The target was an HTH cro/C1-type domain-containing protein from bacteria.

Target sequence: MNTKEVFGKRFKEIRKKFGYTQDKMAEIAGIEPQSISKIESGKNFPLLSNLDKIATKLGISLEDFFDYKHIETDENMRTEIVEIFDSLNIQDKQKLLRLARVLKI

Starting minibinder: SEIIRKYLDQLAKMRNSLRFFREVMREMLEGGGDDDDDEEYESSEEALAIYQKHYKKNKKKMKKIRKKLLKELDQ

Predicted complex (target, then binder):
Amino acid sequence: MNTKEVFGKRFKEIRKKFGYTQDKMAEIAGIEPQSISKIESGKNFPLLSNLDKIATKLGISLEDFFDYKHIETDENMRTEIVEIFDSLNIQDKQKLLRLARVLKI
Amino acid sequence: SEIIRKYLDQLAKMRNSLRFFREVMREMLEGGGDDDDDEEYESSEEALAIYQKHYKKNKKKMKKIRKKLLKELDQ
Repeated sequence: MNTKEVFGKRFKEIRKKFGYTQDKMAEIAGIEPQSISKIESGKNFPLLSNLDKIATKLGISLEDFFDYKHIETDENMRTEIVEIFDSLNIQDKQKLLRLARVLKI
Repeated sequence: SEIIRKYLDQLAKMRNSLRFFREVMREMLEGGGDDDDDEEYESSEEALAIYQKHYKKNKKKMKKIRKKLLKELDQ
């Protein structure tokens, strides 16, 4: 999925969380219903100012539209952990190890 | 402990959200979205200002949570 599709999926998820139709969301946002449909189908990004207005009217933060659950593969996670460890000073390496031990139950 | 896991989950979520927000901003600014006749226009300066405001706010929140996490680790 491209970035517009991932964003559109999250936008739809938030709309559905509030129980709104596309028409109702468009009314709240002050934009056309077809603009909502294009956003949710991954054809367009909204103007950031319009997204900010929507967040304010819904009583959520703008950042909630970017709450994306990213799932890394095991290989990518292993590679990144090694890179992080190698880049840390000794004090922070020790902190990383303590955090990892907390997760190991 | 459950409190440490809670803080880790909060930080991970916020980091992923900021990363995704940054990618969306990159595409908005690079792609120069279509100048379709029916769409409102938002200058790059306007979009960046909104982004930077929320980025700073989120970084401050993350620093507070990180402090709480480190405090719990020292106990």

All structures and binding effects here were model predictions, and experiments might show otherwise.

Step 1 looked at E39Y with H54Y in the binder. Predicted call: reduced binding relative to the starting design, which remained the template. On helix 2, H54 had hydrogen-bonded to target D52 and E63 and rested against L62. Tyrosine only leaned on E63, perhaps being too long to serve both carboxylates. Loop position 39 merely grazed the target before and after, while binder D74 lost its salt bridge to target R98.

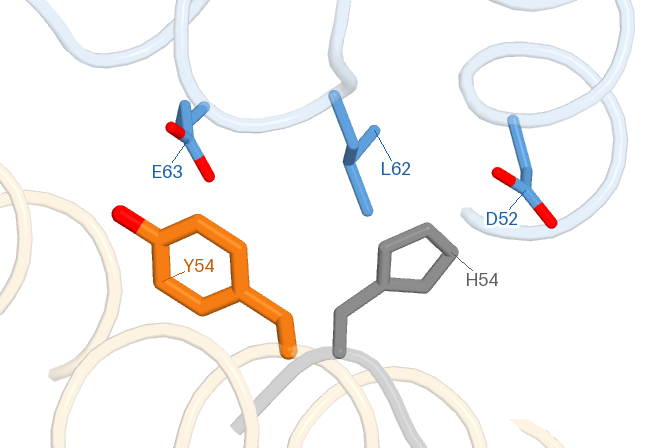
H54Y beside target D52, L62 and E63, with the old side chain gray, the new one orange and target residues blue. Dashes in these pictures mark polar contacts in a single prediction; the text counts only contacts that most of the models share.

In step 2, according to the structural model, E42A with H54F greatly decreased binding. No reliable placement emerged. In the template, loop residue E42 had hydrogen-bonded to the backbone of target L48 and S49. Neither new side chain could form hydrogen bonds, so the pair probably removed polar anchors from both the loop and helix 2.

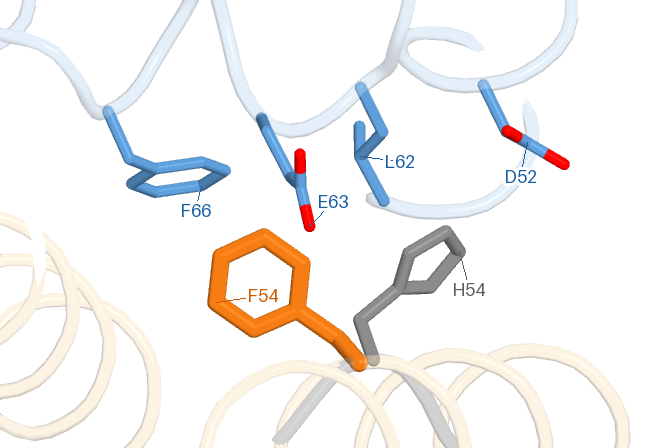
H54F with target D52, L62, E63 and F66.

With S17T, F21M and E40L in step 3, affinity was expected to decrease. On helix 1, F21 had nestled among target L48, L62 and F66, whereas methionine reached only F66. T17 added contact with target E63 but gave up the serine's hydrogen bond to the F66 backbone, and L40 let go of target L47. Thinner coverage of this hydrophobic patch was a plausible cause.

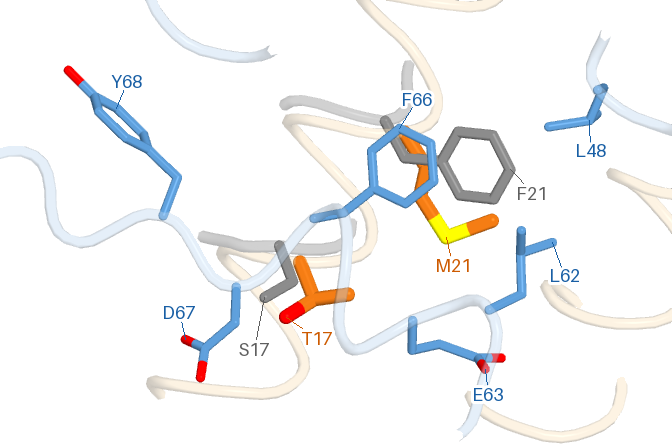
F21M and S17T near target L48, L62, E63 and F66.

When step 4 put R5W and F20L into helix 1, predicted affinity fell sharply. The F20 ring had lain against target T3, V6, F7, F66 and Y68, and the smaller leucine kept only F66 and Y68. W5 still touched target V102 and L103, but without arginine's hydrogen bonds to their backbone. Either loss could have contributed.

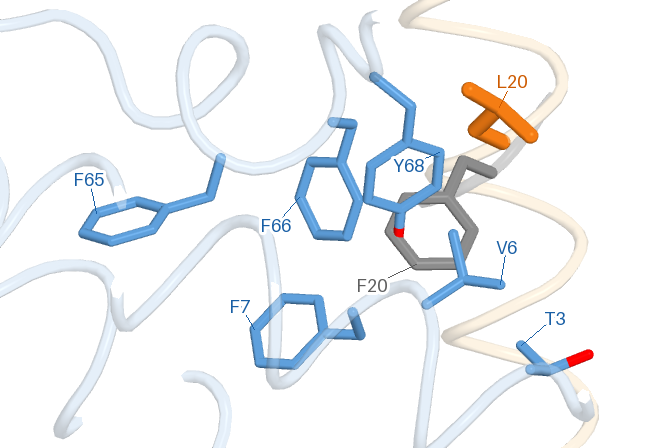
F20L among target T3, V6, F7, F66 and Y68.

The predicted effect of F21D with Y51W, in step 5, was much weaker binding, and the complex could not be modelled with confidence. Aspartate put a charge where F21 had met target L48, L62 and F66, presumably a costly place to shed water. Binder Y51 had only brushed target L48, though the bulk of tryptophan may also have mattered.

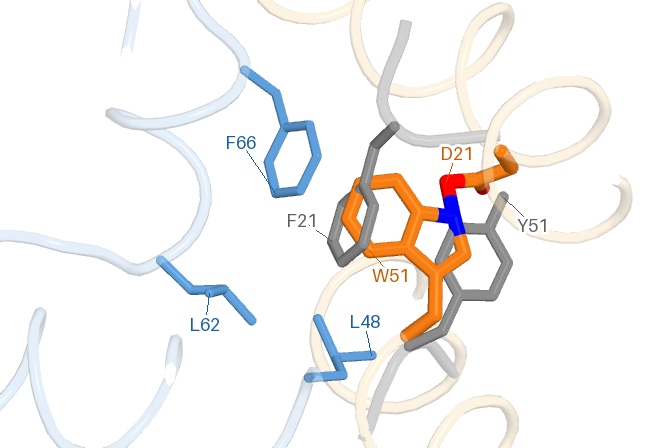
F21D and Y51W laid onto the template's pose, with target L48, L62 and F66.

Step 6 assessed H54I with L73F, and the variant was predicted to bind far less strongly than the template. It had no dependable pose to inspect. Isoleucine could not supply histidine's hydrogen bonds to target D52 and E63, and phenylalanine may have fitted poorly where binder L73 had met target L99.

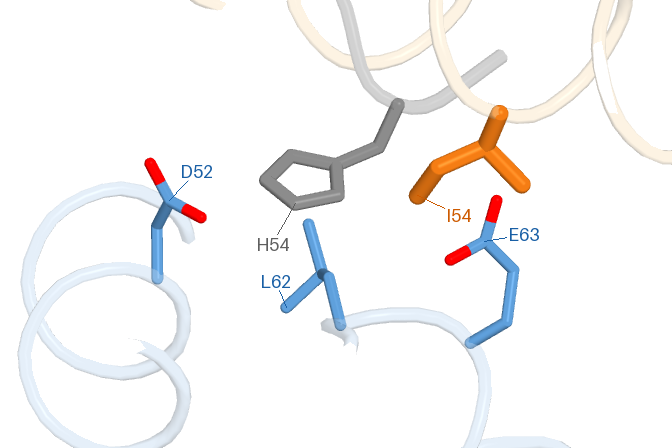
H54I with target D52, L62 and E63.

Step 7 tried E42K with I50V. Predicted call: greatly reduced binding, with no settled placement. Backbone amides of target L48 and S49 would plausibly suit the E42 carboxylate better than a lysine. Valine also shortened the helix 2 side chain that had covered those same target residues.

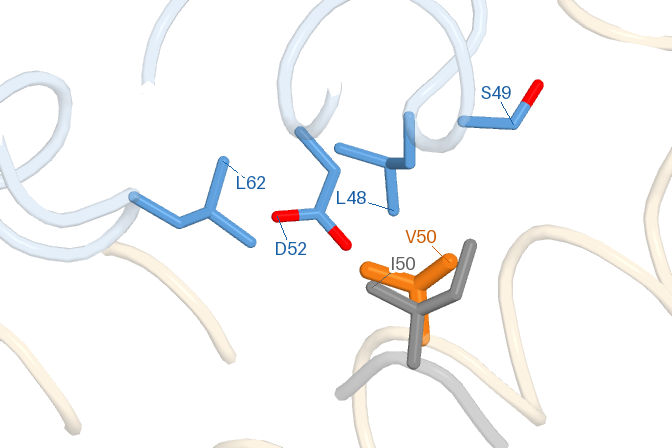
I50V near target L48, S49, D52 and L62.

In the model for step 8, K13R, E40Y and I50V together decreased binding by a wide margin. R13 preserved the salt bridge to target D67, position 40 switched from target L47 to F45, and V50 kept target L48 but lost S49. These modest changes did not explain so large a drop.

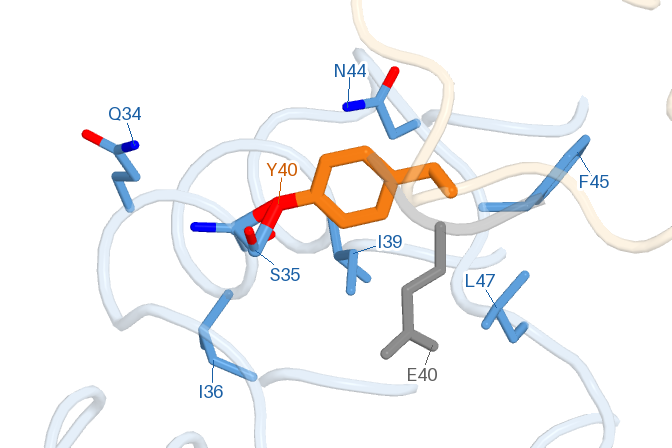
E40Y near target N44, F45 and L47, with the old binder laid onto the new pose.

Given E27P and E40R in step 9, affinity was expected to decrease steeply, and no trustworthy pose was found. E27 had hydrogen-bonded to target T3 and lain against F45. Proline, lacking an amide hydrogen, may have distorted helix 1, while arginine reversed the charge of a loop residue beside target L47.

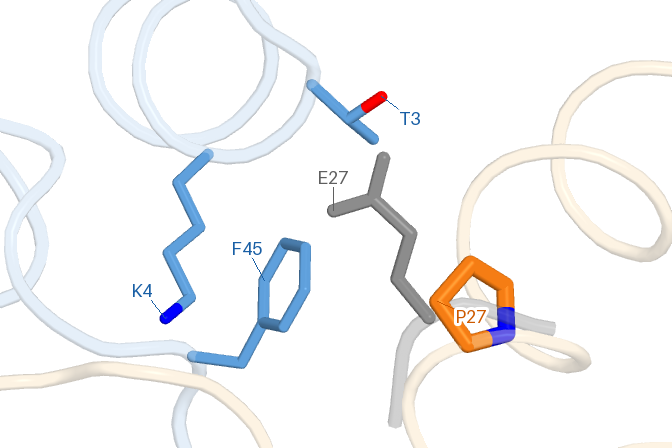
E27P laid onto the template's pose, with target T3, K4 and F45.

When V24A and E27D went into helix 1 in step 10, computed affinity rose, and this variant became the template. Both shorter side chains stayed on target F45, although position 24 lost target F66 and position 27 lost T3. The binder shifted, bringing its K13 against target F66 and its N16 against Y68, with a hydrogen bond from N16 to the F66 backbone. Binder R5 gave up its hydrogen bonds to target V102 and L103. Less bulk near F45 may have let the helix settle differently, but neither replacement was tested alone.

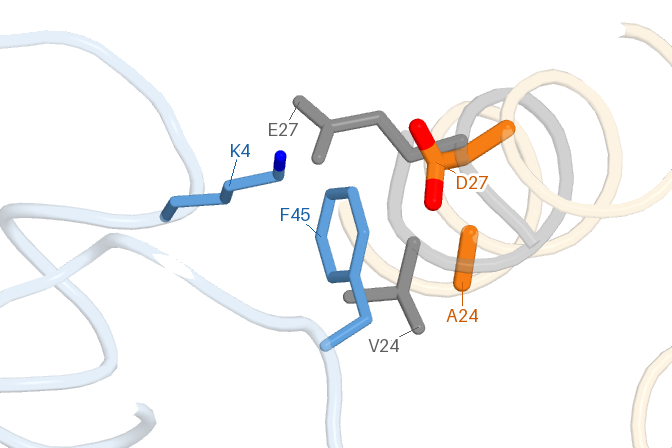
V24A and E27D beside target K4 and F45, with the old binder laid onto the new pose.

With L8V, S17D and Y51H in step 11, the predicted result was far weaker binding than the new template's. The pose was uncertain. S17 had sat on target F66, close to acidic E63, D64 and D67, which may have repelled aspartate. The other replacements put at risk binder L8's contact with target L99 and binder Y51's hydrogen bond to the target P46 backbone.

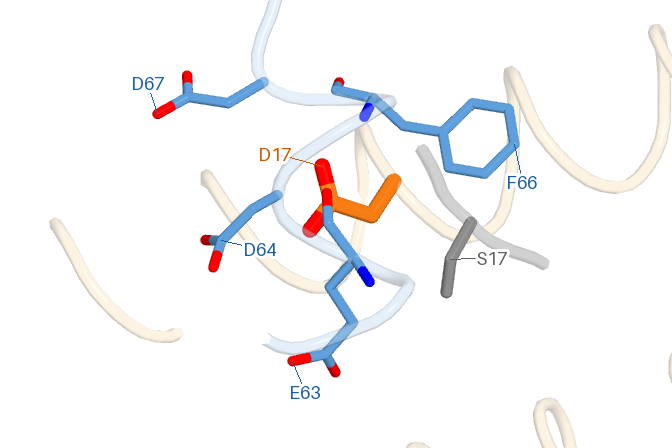
S17D with target E63, D64, F66 and D67.

Step 12 assessed D9E, N16A and E39A, and modelled binding was weaker than the template's. E9 kept its charge yet lost the salt bridge to target K69. A16 touched target F66 and Y68 without asparagine's hydrogen bond, and A39 dropped the bonds to target Q34 and S35. New bonds from binder E42 to the backbone of target L48 and S49 apparently did not compensate.

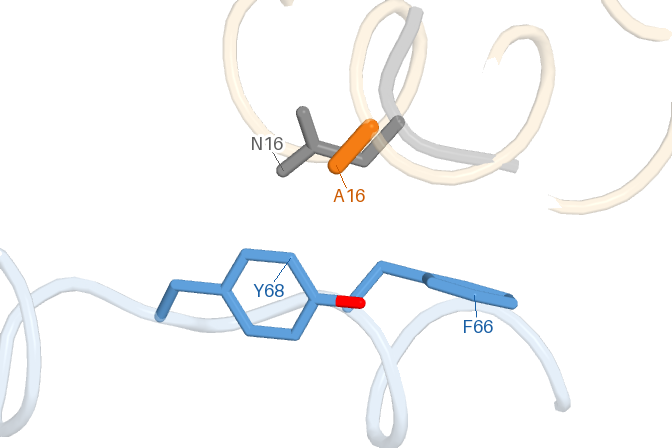
N16A beside target F66 and Y68.

Step 13 looked at S17Q with E40K. Predicted call: strongly reduced binding. Q17 lay against target E63 and D67 instead of F66, while position 40 remained marginal. The binder shifted, and its K13 and N16 also lost their contacts with target F66. Undoing the arrangement gained in step 10 may have been the cost.

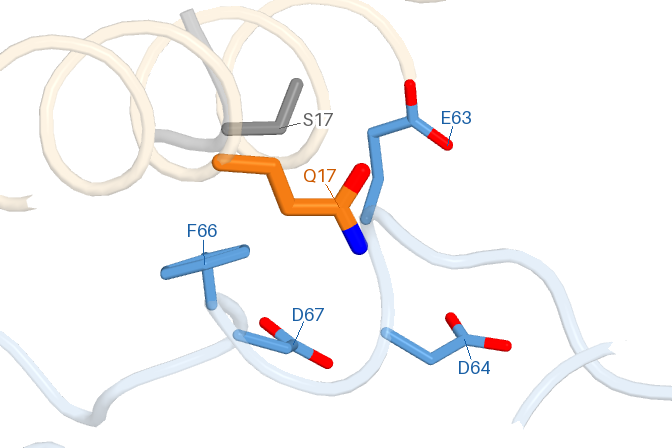
S17Q near target E63, D64, F66 and D67, with the old binder laid onto the new pose.

According to the model, N16E with F20I in step 14 decreased binding severely, leaving no credible pose. In this template F20 had spanned target T3, F7, F45, P46 and F66, an aromatic-rich pocket that branched isoleucine probably could not fill. Glutamate also lacked the amide with which binder N16 could donate a hydrogen bond to the target backbone.

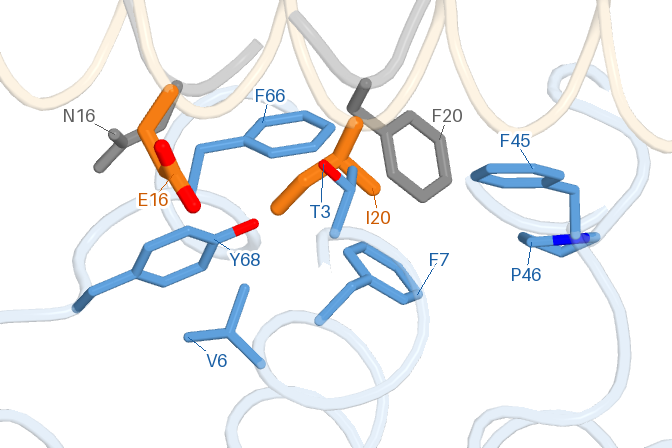
F20I and N16E laid onto the template's pose, with target F7, F45, F66 and Y68.

With N16K, E42R and L73N in step 15, expected affinity decreased greatly. The binder could not be placed reliably, so only the old contacts offered clues. Long cationic side chains replaced those that had hydrogen-bonded to target F66 and S49, and polar asparagine replaced the leucine lying on target L99.

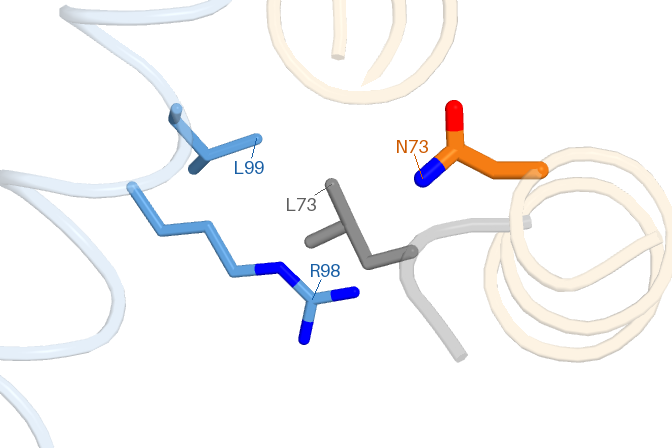
L73N laid onto the template's pose, with target R98 and L99.

When step 16 introduced D9I, K61Q and L69V, predicted affinity fell a long way. Isoleucine removed the salt bridge to target K69, whereas binder positions 61 and 69 had little contact to lose. The pose moved, breaking binder R15's salt bridge to target E80 and binder N16's bond to target F66. The D9 charge pair may have helped hold helix 1 in register.

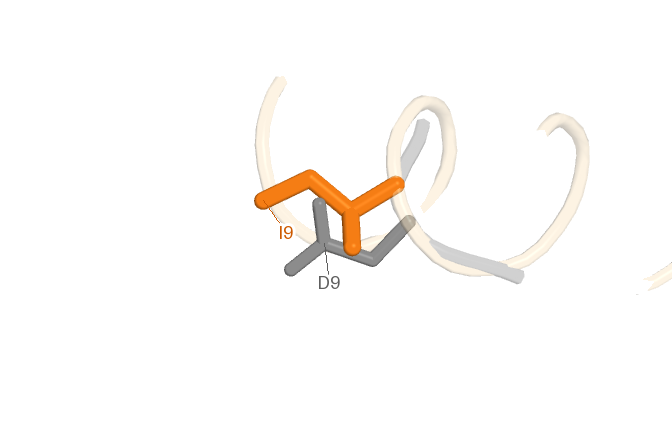
D9I with the old binder laid onto the new pose and no target residue near enough to draw.

The predicted effect of S17M with D36L, in step 17, was stronger binding, and both were carried into the template. Serine had touched only target F66, but methionine extended across L62, E63 and F66. A flexible, nonpolar chain seemed to suit this patch better than the threonine, aspartate or glutamine tried earlier, though none was tested alone. In the loop, L36 skimmed target N44 and F45, where aspartate had made no lasting contact. Salt bridges also appeared from binder K13 to target D64 and from binder D35 to target K4.

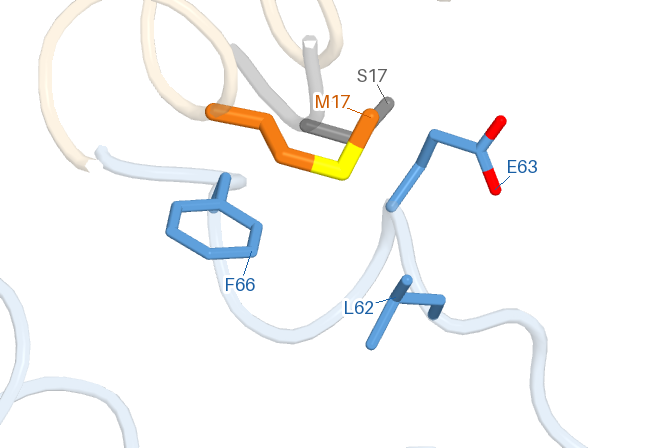
S17M with target L62, E63 and F66.

Step 18 assessed M14R, F20M and R66V, and the variant was computed to bind far less strongly than the template, with no convincing pose. M14 had rested on target E63, while binder R66 had no regular partner. Methionine probably could not reproduce the broad, flat face of F20, a reading consistent with the leucine and isoleucine variants.

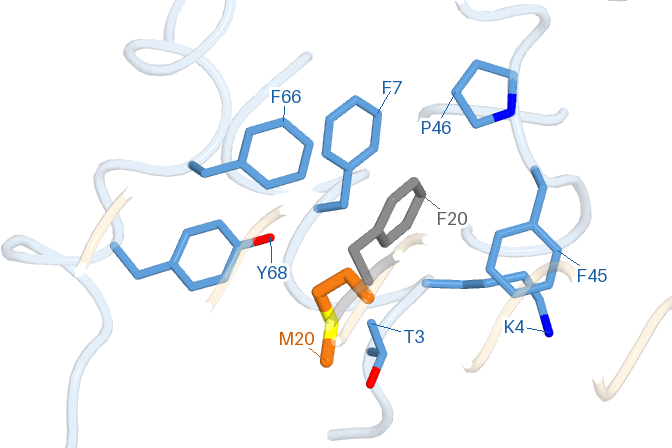
F20M laid onto the template's pose, with target T3, F7, F45, P46 and F66.

Step 19 tried D34K, D35E and D37L in the loop. Predicted call: enhanced binding, so the variant became the template. D37 had hydrogen-bonded to target S35 and paired with K38. Leucine instead settled against target S35, K38, I39 and N44, and its backbone bonded to that of F45. E35 retained the salt bridge to target K4 and the backbone pairing with F45, adding a bond from its own backbone to N44, which binder K34 only brushed. Nonpolar contact and backbone pairing together may have seated the loop more firmly.

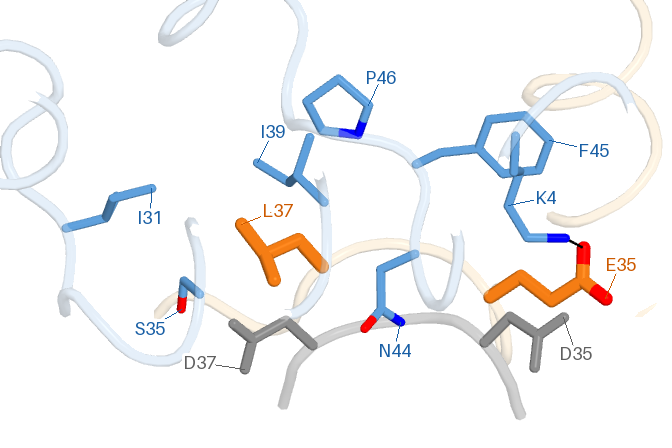
D37L and D35E near target K4, S35, I39, N44 and F45.

The best design overall came from step 19 and carried S17M, V24A, E27D, D34K, D35E, D36L and D37L. It was predicted to bind far better than the start, with a confidently modelled interface.

Final sequence: SEIIRKYLDQLAKMRNMLRFFREAMRDMLEGGGKELLDEEYESSEEALAIYQKHYKKNKKKMKKIRKKLLKELDQ

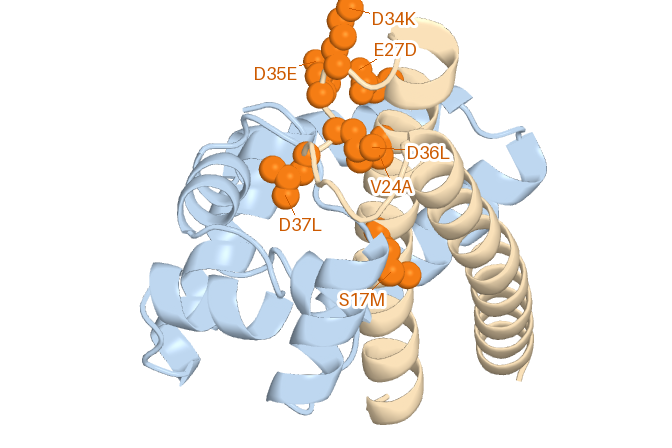
The final complex, with the target pale blue, the binder pale orange and side chains that differ from the start as orange spheres.

Taken together, the predictions favored a hydrophobic face on binder helix 1: F20 in the pocket around target F7, F45 and F66, F21 on target L48, and a long nonpolar M17 over target L62 and F66. Shorter side chains at binder 24 and 27 were preferred near target F45. Around that core they favored matched polar partners, with binder D9, K13 and R19 pairing with target K69, D64 and E80, respectively, and binder N16, E42, Y51 and H54 hydrogen-bonding to target F66, S49, P46 and D52. The favored loop had an acid at 35 for target K4, leucines at 36 and 37, and backbone pairing with target F45.

The predictions disfavored variants that removed the rings at binder 20 or 21, replaced N16, E42 or H54, lost the D9 salt bridge, put aspartate or glutamine at 17, or placed proline in helix 1. Every step combined replacements, so each preference at a single position remained an inference.